# Substitutions in a minibinder directed at a streptococcal MerR family regulator

Target, a MerR family transcriptional regulator from Streptococcus: MSYTIKETSKRTGLTLHTIRHYCDLDLIPSLQRDENNNRIFDEASIHWLYAIKFLRQSQMSLKEIRQFFEKYQYDPTKSSDRKKLLQKAIQVSDEKLQQTIQEHDRLKHELEAYLDNVDCEKNKEI

Starting minibinder, 86 residues: SNLSEEEIRRLAGVKEYISAIFNYRMSEAEELLKDTLDEEAEVKAQGGQAKALEILEKAKDVVNNFMEEQQKLFQEFLEGYEKALQ

Predicted complex (target, then binder):
């Protein structure tokens, strides 16, 4: 099944501008063109777009994602490759996770300040 | 599907990498949520002050919204992975 860039935008939730940008950077392996030189997207192309969408929440640059997609060779029969991949994934800085932790910490601090204040008011009531 | 063995390994490798990131994000978020739920139980046991419960509800929302967003993104990725193998 093949899709136009407009259909791909609708399916992935990515803007036309963003999809074109990823294509221009050669981020999508094996991207095809039709007889009129229009980009053709298939299910594998859409999978790679979802992969990019997921990875962009980390602090991986588009250049790092491109290099990962082009040069990564994973052999499932080698346990050392699996261990290295999992170790690398855990070490990736995650901007979205850190933002969530920070907002949660602010709310925990607000709670602690409130509860301390309540305890202080109770102690003043003799 | 007509994917070569190399293409299948490449798809599987990326899927494993993204799965590891997702599991890490969810494990961290679940720990925050557990801590928040434990503290909510303590506040309720001590009289359930409305302002404290309001703050705790916001803290749960922050974590749950993150987890729901991650689950949606990961599910979209997995659906694309399965279709690419067909």
């Amino acid at each position: 099944m093949s899709y136009t860039i407009k259909e791909t935008s609708k399916r992935t939730g990515l803007t036309l501008h963003t999809i074109r940008h990823y294509c221009d950077l050669d981020l999508i392996p094996s991207l095809q063109r039709d007889e009129n030189n229009n980009r053709i997207f298939d299910e594998a192309s859409i999978h790679w777009l979802y992969a990019i969408k997921f990875l962009r929440q980390s602090q991986m640059s588009l250049k790092e994602i491109r290099q990962f997609f082009e040069k990564y060779q994973y052999d499932p029969t080698k346990s050392s490759d699996r261990k290295k991949l999992l170790q690398k994934a855990i070490q990736v800085s995650d901007e979205k996770l850190q933002q969530t932790i920070q907002e949660h910490d602010r709310l925990k601090h607000e709670l602690e300040a409130y509860l301390d204040n309540v305890d202080c008011e109770k102690n003043k009531e003799i | 599907s007509n994917l070569s063995e190399e293409e299948i390994r490449r798809l599987a490798g990326v899927k494993e990498y993204i799965s590891a990131i997702f599991n890490y994000r969810m494990s961290e978020a679940e720990e925050l949520l557990k801590d928040t739920l434990d503290e909510e139980a303590e506040v309720k046991a001590q009289g359930g002050q409305a302002k404290a419960l309001e703050i705790l509800e916001k803290a749960k929302d922050v974590v749950n919204n993150f987890m729901e967003e991650q689950q949606k993104l990961f599910q979209e990725f997995l659906e694309g992975y399965e279709k690419a193998l067909q």

The site is an extended, mostly helical surface engaged by both binder helices. Binder helix 1 crosses a nonpolar patch formed by target Trp48, Ala51, Phe54, Leu55, Phe68 and Phe69, then continues past target Leu97 and His104. Binder helix 2 runs back from target Tyr114 and Leu107 toward Tyr50 and His47. Hydrogen bonds and salt bridges accompany this packing.

All structures and outcomes described here are computational predictions that have not been checked by experiment. Each candidate is compared with its parent, the best design up to that point.

## 1. Arginine 10 to proline

Changing binder arginine 10 to proline gives a candidate that is predicted to bind more weakly. Arg10, in helix 1, rests against target Pro29 and hydrogen bonds to the backbone of target Phe69, whereas proline makes no lasting contact. Proline also lacks the amide hydrogen used in helical bonding, so local strain may add to the loss. The starting design remains the parent.

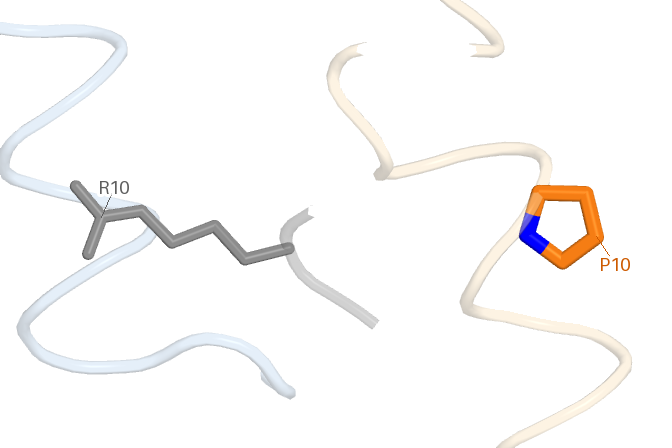
Binder arginine 10 (gray) to proline (orange), with the parent superposed on the new pose and no target residue (blue in other close-ups) near enough to appear. Each close-up shows one of several predicted models, with close polar atoms joined by dashes; the text counts only contacts that most of the models share.

## 2. Phenylalanine 22 to leucine

With binder phenylalanine 22 changed to leucine, predicted binding is weaker. The ring projects from helix 1 onto target Phe54, a contact that leucine does not maintain. The binder repositions, gaining contacts with target Leu86, Ile90 and Thr100 while its Leu11 and Val14 leave target Trp48. This suggests that the aromatic pairing helps seat the whole helix. Phe22 is retained.

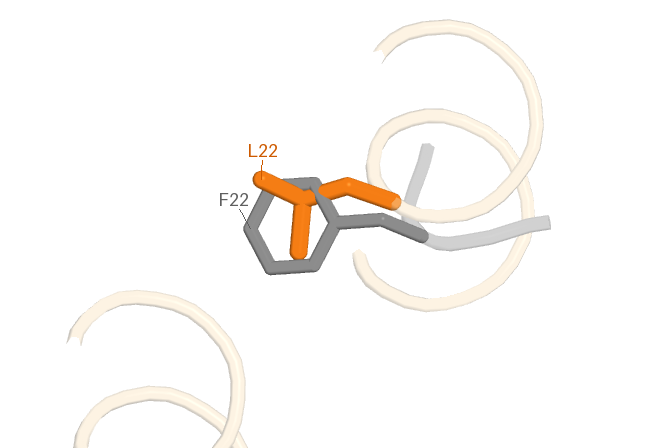
Binder phenylalanine 22 to leucine, with the parent superposed on the new pose and no target residue close enough to show.

## 3. Leucine 11 to methionine

The substitution of binder leucine 11 to methionine is predicted to tighten binding. Both side chains lie against target His47 and Trp48 from helix 1. Methionine is unbranched and flexible, and its polarizable sulfur may suit these rings better. Elsewhere, binder Ala84 gains a contact with target Glu43, and binder Arg25 loses its hydrogen bond to target Gln57. This candidate becomes the parent.

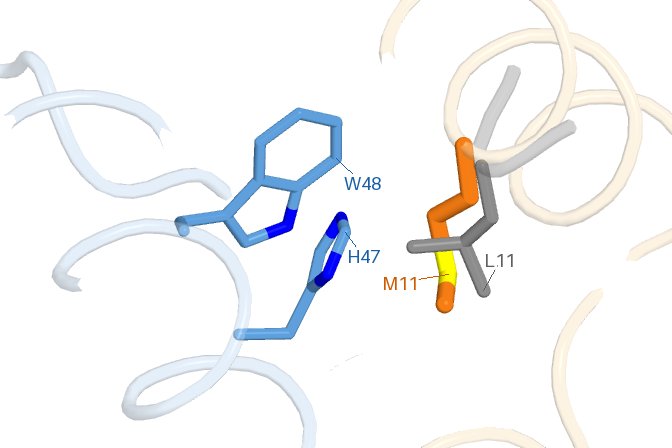
Binder leucine 11 to methionine, beside target His47 and Trp48.

## 4. Arginine 25 to tyrosine

Converting binder arginine 25 to tyrosine weakens predicted binding. Arg25, in helix 1, contacts target Phe54, hydrogen bonds to target Ser58 and forms a salt bridge with target Asp94. Tyrosine instead hydrogen bonds to target Asp94 and the Ile90 backbone, and lies against target Ser93 and Leu97. The binder moves, however, and its Met11 leaves target His47 and Trp48. That loss, together with the missing charge pair, probably outweighs the new contacts. The parent is unchanged.

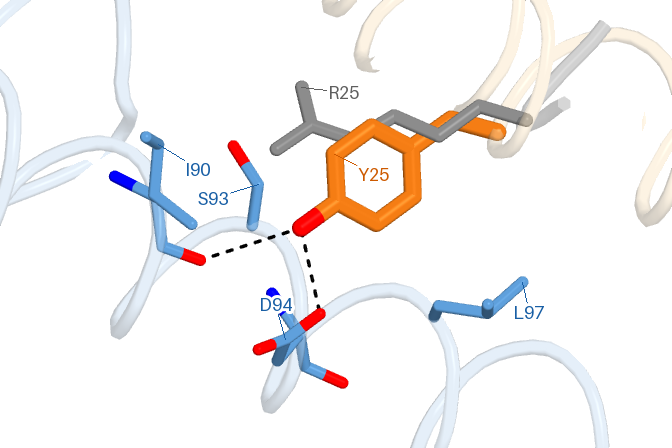
Binder arginine 25 to tyrosine near target Ile90, Ser93, Asp94 and Leu97, with the parent superposed on the new pose.

## 5. Tyrosine 81 to arginine

When binder tyrosine 81 is changed to arginine, the candidate is predicted to bind more tightly. Either residue contacts target His47 from near the end of helix 2, so local contacts do not explain the gain. In helix 1, binder Arg9 acquires hydrogen bonds to target Gln73 and the Tyr74 backbone, and binder Arg10 switches backbone partners from target Phe69 to Glu70. These indirect changes may contribute, although some packing against target Leu85 and Lys88 is lost. Arg81 is carried forward with Met11.

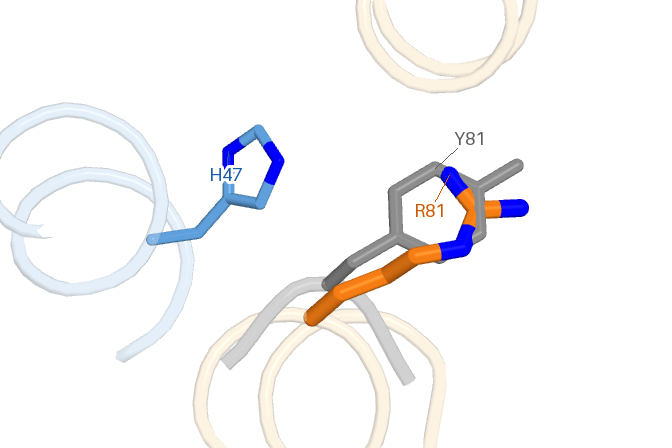
Binder tyrosine 81 to arginine, beside target His47.

## 6. Arginine 25 to tyrosine in the Arg81 parent

In this parent, changing binder arginine 25 to tyrosine leaves predicted binding about the same. Here Arg25 makes only a hydrogen bond to target Ser58, which tyrosine trades for packing against target Ser58 and Leu97. The recently gained hydrogen bonds of binder Arg9 and Arg10 also disappear. Unlike in candidate 4, there is no salt bridge to target Asp94 to lose, which may explain the different outcome. Arg25 stays.

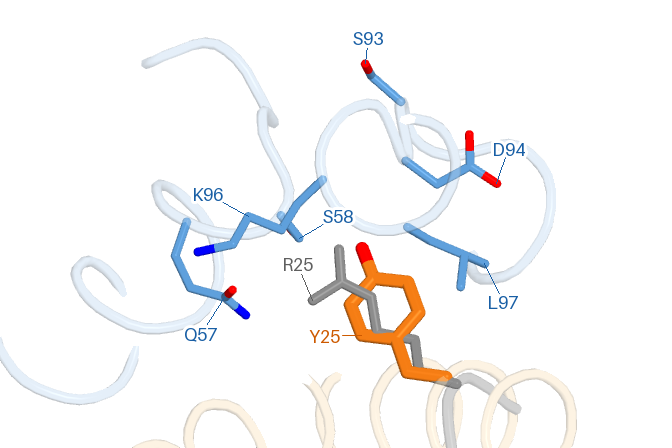
Binder arginine 25 to tyrosine, among target Gln57, Ser58, Ser93, Asp94, Lys96 and Leu97.

## 7. Glycine 13 to valine

A change of binder glycine 13 to valine is predicted to weaken binding greatly. Gly13, in helix 1, only grazes target Phe68, Tyr72 and Tyr74, and the valine candidate cannot be placed reliably on the target. Having no side chain may be what lets the helix approach these rings so closely. The substitution is discarded.

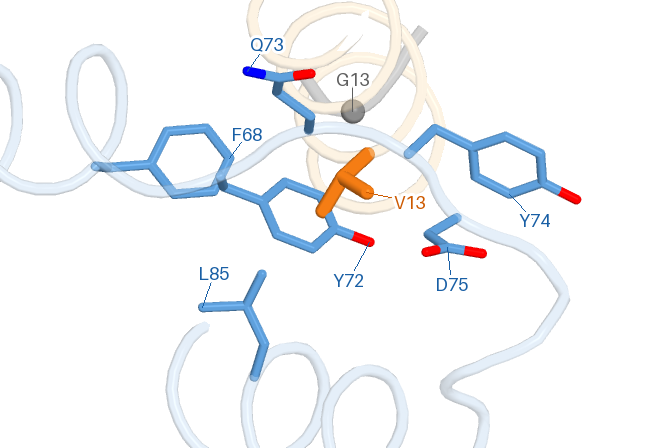
Binder glycine 13 to valine, superposed on the parent's pose near target Phe68, Tyr72, Gln73, Tyr74, Asp75 and Leu85.

## 8. Tyrosine 17 to isoleucine

Changing binder tyrosine 17 to isoleucine has little effect on predicted binding. From helix 1, tyrosine reaches target Leu55, Met60, Phe68, Leu85 and Ala89. Isoleucine keeps target Phe68 and Ala89 and adds Leu86. This nonpolar pocket apparently accepts a smaller aliphatic residue without needing the ring or its hydroxyl. The parent keeps Tyr17.

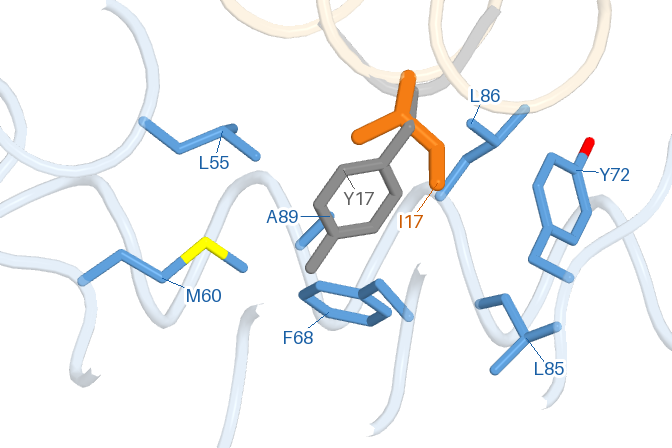
Binder tyrosine 17 to isoleucine, among target Leu55, Met60, Phe68, Tyr72, Leu85, Leu86 and Ala89.

## 9. Alanine 84 to serine

The candidate that changes binder alanine 84 to serine is predicted to bind more weakly. At the end of helix 2, alanine touches target Glu43, while the more polar serine finds no consistent partner. The nearby binder backbone gains hydrogen bonds to target Arg11 and Tyr50, but binder Arg9 and Arg10 lose theirs, so the cost may be partly indirect. Ala84 is retained.

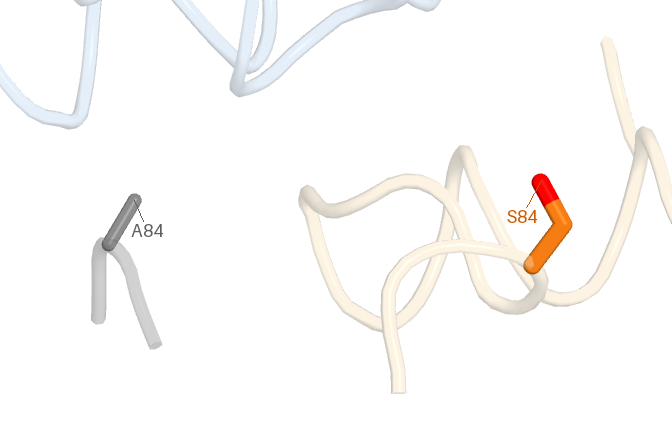
Binder alanine 84 to serine, with the parent superposed on the new pose and no target residue near enough to draw.

## 10. Phenylalanine 74 to tyrosine

With binder phenylalanine 74 changed to tyrosine, the candidate is predicted to bind about as tightly as its parent. Both rings meet target Phe54 from helix 2. The added hydroxyl gains no target partner and seems to be simply tolerated. The substitution is not adopted.

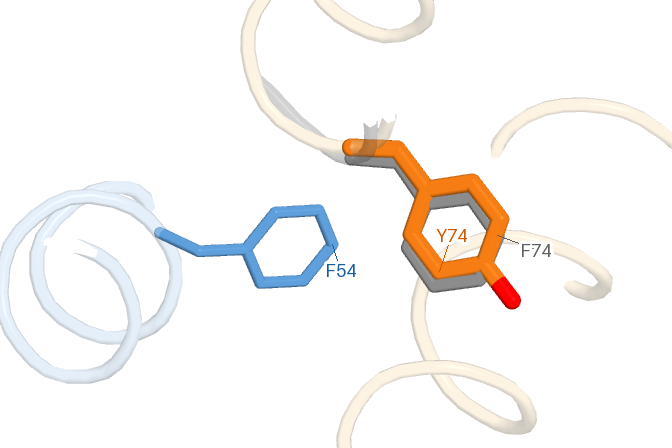
Binder phenylalanine 74 to tyrosine, beside target Phe54.

## 11. Aspartate 35 to glutamate

Lengthening binder aspartate 35 to glutamate makes no appreciable difference to predicted binding. Asp35, in helix 1, has no persistent contact with the target, and glutamate just reaches target Lys108. The charges are complementary, but so marginal an encounter probably adds little. The parent stands.

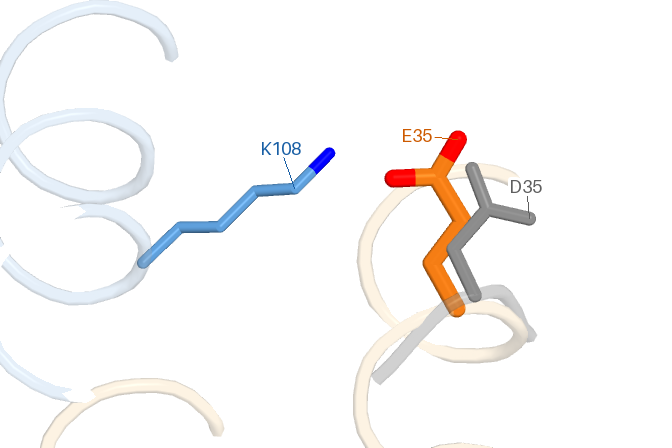
Binder aspartate 35 to glutamate, near target Lys108.

## 12. Glycine 13 to phenylalanine

After a substitution of binder glycine 13 to phenylalanine, predicted binding is far weaker. Glycine's light contact with target Phe68, Tyr72 and Tyr74 gives way to a complex with no dependable arrangement. An aromatic ring could in principle pair with these neighbors, but there appears to be no room for it, as with valine. Gly13 is kept.

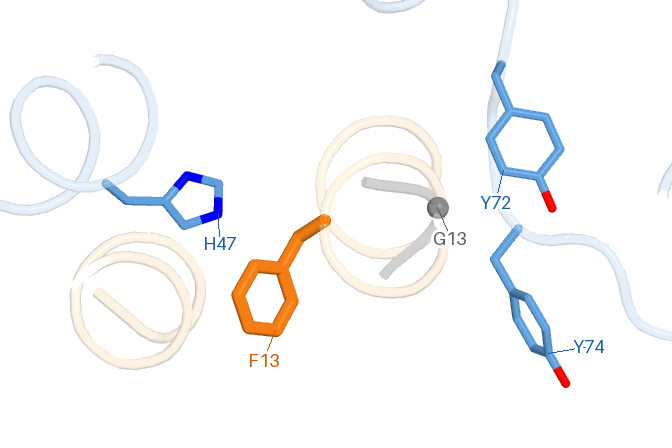
Binder glycine 13 to phenylalanine, superposed on the parent's pose near target His47, Tyr72 and Tyr74.

## 13. Arginine 81 to serine

Shortening binder arginine 81 to serine yields a candidate predicted to bind more weakly. Arginine lies against target His47, which serine scarcely reaches. A long side chain probably helps cover this histidine, although reach alone does not explain why arginine is favored over tyrosine. Arg81 remains in the parent.

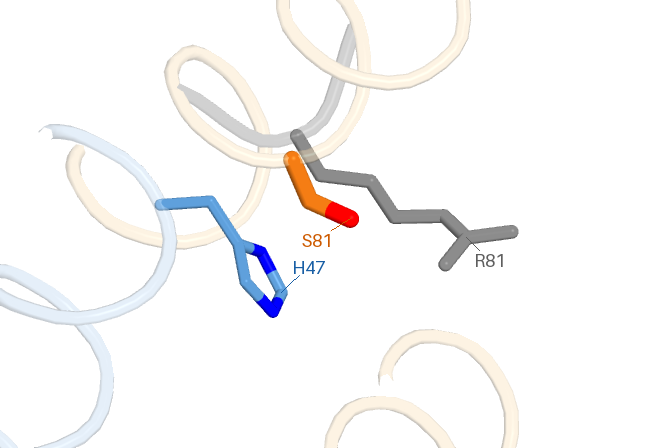
Binder arginine 81 to serine, beside target His47.

## 14. Phenylalanine 22 to valine

Changing binder phenylalanine 22 to valine sharply weakens predicted binding. The parent's ring contacts target Phe54, whereas the position of the valine candidate is too uncertain to assign contacts. Valine is shorter than leucine, which already fails to hold this contact, so both results point to a need for phenylalanine's reach or flat face. The parent is unchanged.

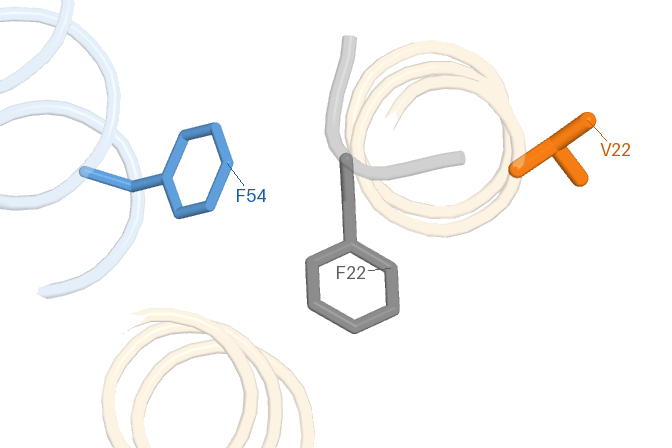
Binder phenylalanine 22 to valine, superposed on the parent's pose beside target Phe54.

## 15. Isoleucine 18 to leucine

With binder isoleucine 18 changed to leucine, the design is predicted to bind much more weakly. Ile18, in helix 1, fits against target Ala51, Phe54 and Leu55, and no trustworthy binding mode emerges with leucine. Because the two residues are isomers of similar hydrophobicity, the position of the branch probably matters on this surface. Ile18 stays.

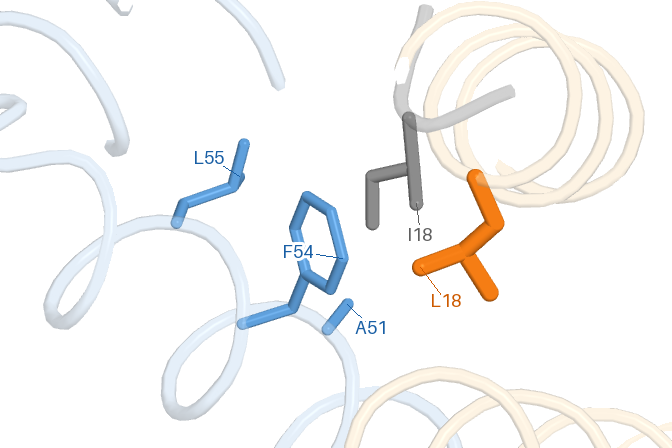
Binder isoleucine 18 to leucine, superposed on the parent's pose near target Ala51, Phe54 and Leu55.

## 16. Tyrosine 24 to isoleucine

The substitution of binder tyrosine 24 to isoleucine causes a large drop in predicted binding. Tyr24 spans target Ile90 and Leu97 from helix 1, while the isoleucine candidate has no well-defined placement. A shorter aliphatic side chain may be unable to bridge these target residues, which lie two helical turns apart. Tyr24 is retained.

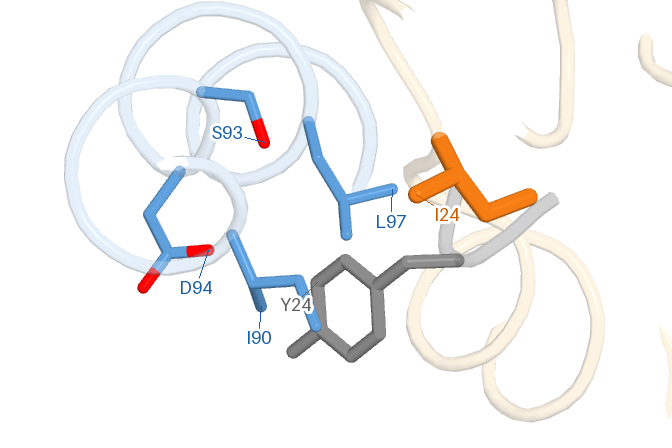
Binder tyrosine 24 to isoleucine, superposed on the parent's pose near target Ile90, Ser93, Asp94 and Leu97.

## 17. Tyrosine 24 to leucine

When binder tyrosine 24 is changed to leucine, predicted binding is much weaker. Again the complex is too uncertain to show what replaces the contacts with target Ile90 and Leu97. Leucine suits helices well, so loss of the large ring is a likelier shared cause than isoleucine's branching near the backbone. The substitution is discarded.

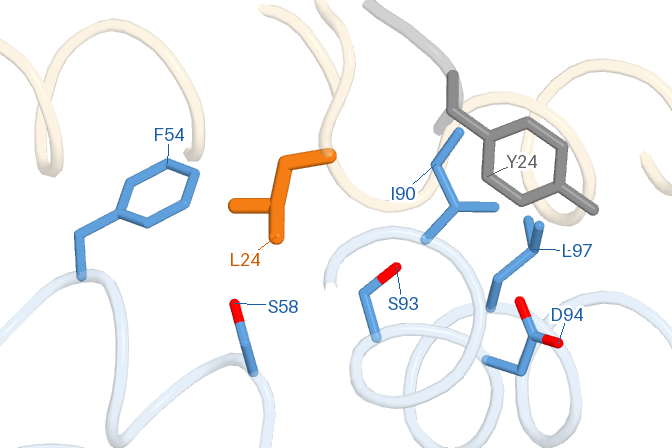
Binder tyrosine 24 to leucine, superposed on the parent's pose near target Phe54, Ser58, Ile90, Ser93, Asp94 and Leu97.

## 18. Glycine 13 to leucine

Converting binder glycine 13 to leucine gives a candidate predicted to bind far more weakly. Where glycine skims target Phe68, Tyr72 and Tyr74, leucine makes no sustained contact. The binder is displaced, its Arg9 losing hydrogen bonds to target Gln73 and Tyr74 and its Arg10 leaving target Trp48. As with valine and phenylalanine, added bulk seems to prevent close approach. Gly13 is kept.

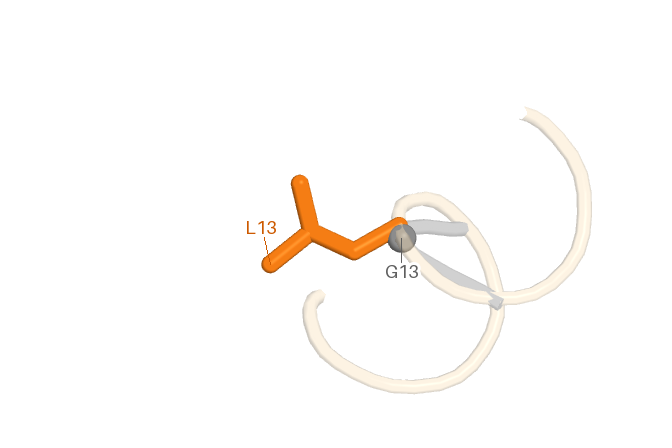
Binder glycine 13 to leucine, with the parent superposed on the new pose and no target residue close enough to appear.

## The resulting design

The best design overall is candidate 5, which combines leucine 11 to methionine with tyrosine 81 to arginine. It is predicted to bind more tightly than the starting design, and its interface is modelled with confidence.

Final sequence: SNLSEEEIRRMAGVKEYISAIFNYRMSEAEELLKDTLDEEAEVKAQGGQAKALEILEKAKDVVNNFMEEQQKLFQEFLEGREKALQ

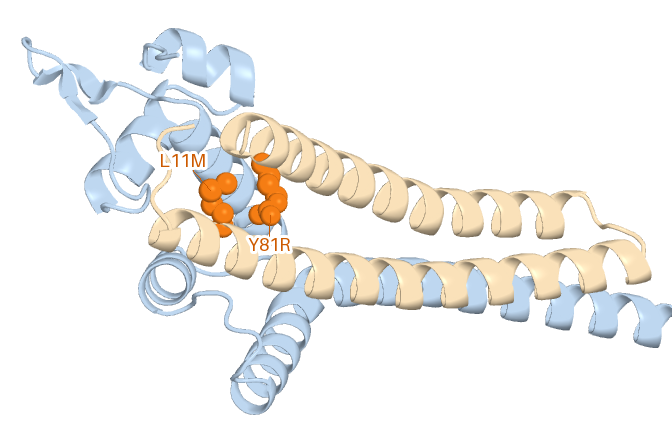
The final complex, with the target in pale blue, the binder in pale orange and the substituted binder side chains Met11 and Arg81 as orange spheres.

## What the predictions favor at this target

The predictions favor a closely fitted helix 1. On the binder, this means glycine at position 13 next to the target's aromatic cluster, isoleucine at 18 against target Ala51, Phe54 and Leu55, phenylalanine at 22 against target Phe54, and tyrosine at 24 across target Ile90 and Leu97. Around target His47, long, flexible side chains are preferred: methionine at binder position 11 and arginine at 81. Binder Arg10 and Ala84 are favored over the replacements tried.

There is more latitude at binder position 17 (tyrosine or isoleucine), 74 (phenylalanine or tyrosine) and 35 (aspartate or glutamate). Arginine is the safer choice at binder position 25, where tyrosine is neutral or unfavorable depending on the parent. Binder Ile55, Phe66, Leu73 and Phe77 provide much of the modelled helix 2 packing, but their preferences are untested.

The predictions argue most strongly against adding bulk at binder position 13, exchanging the rings at 22 or 24 for branched aliphatic residues, and moving the branch at 18. At these positions, matching the target's shape appears to matter more than hydrophobicity alone.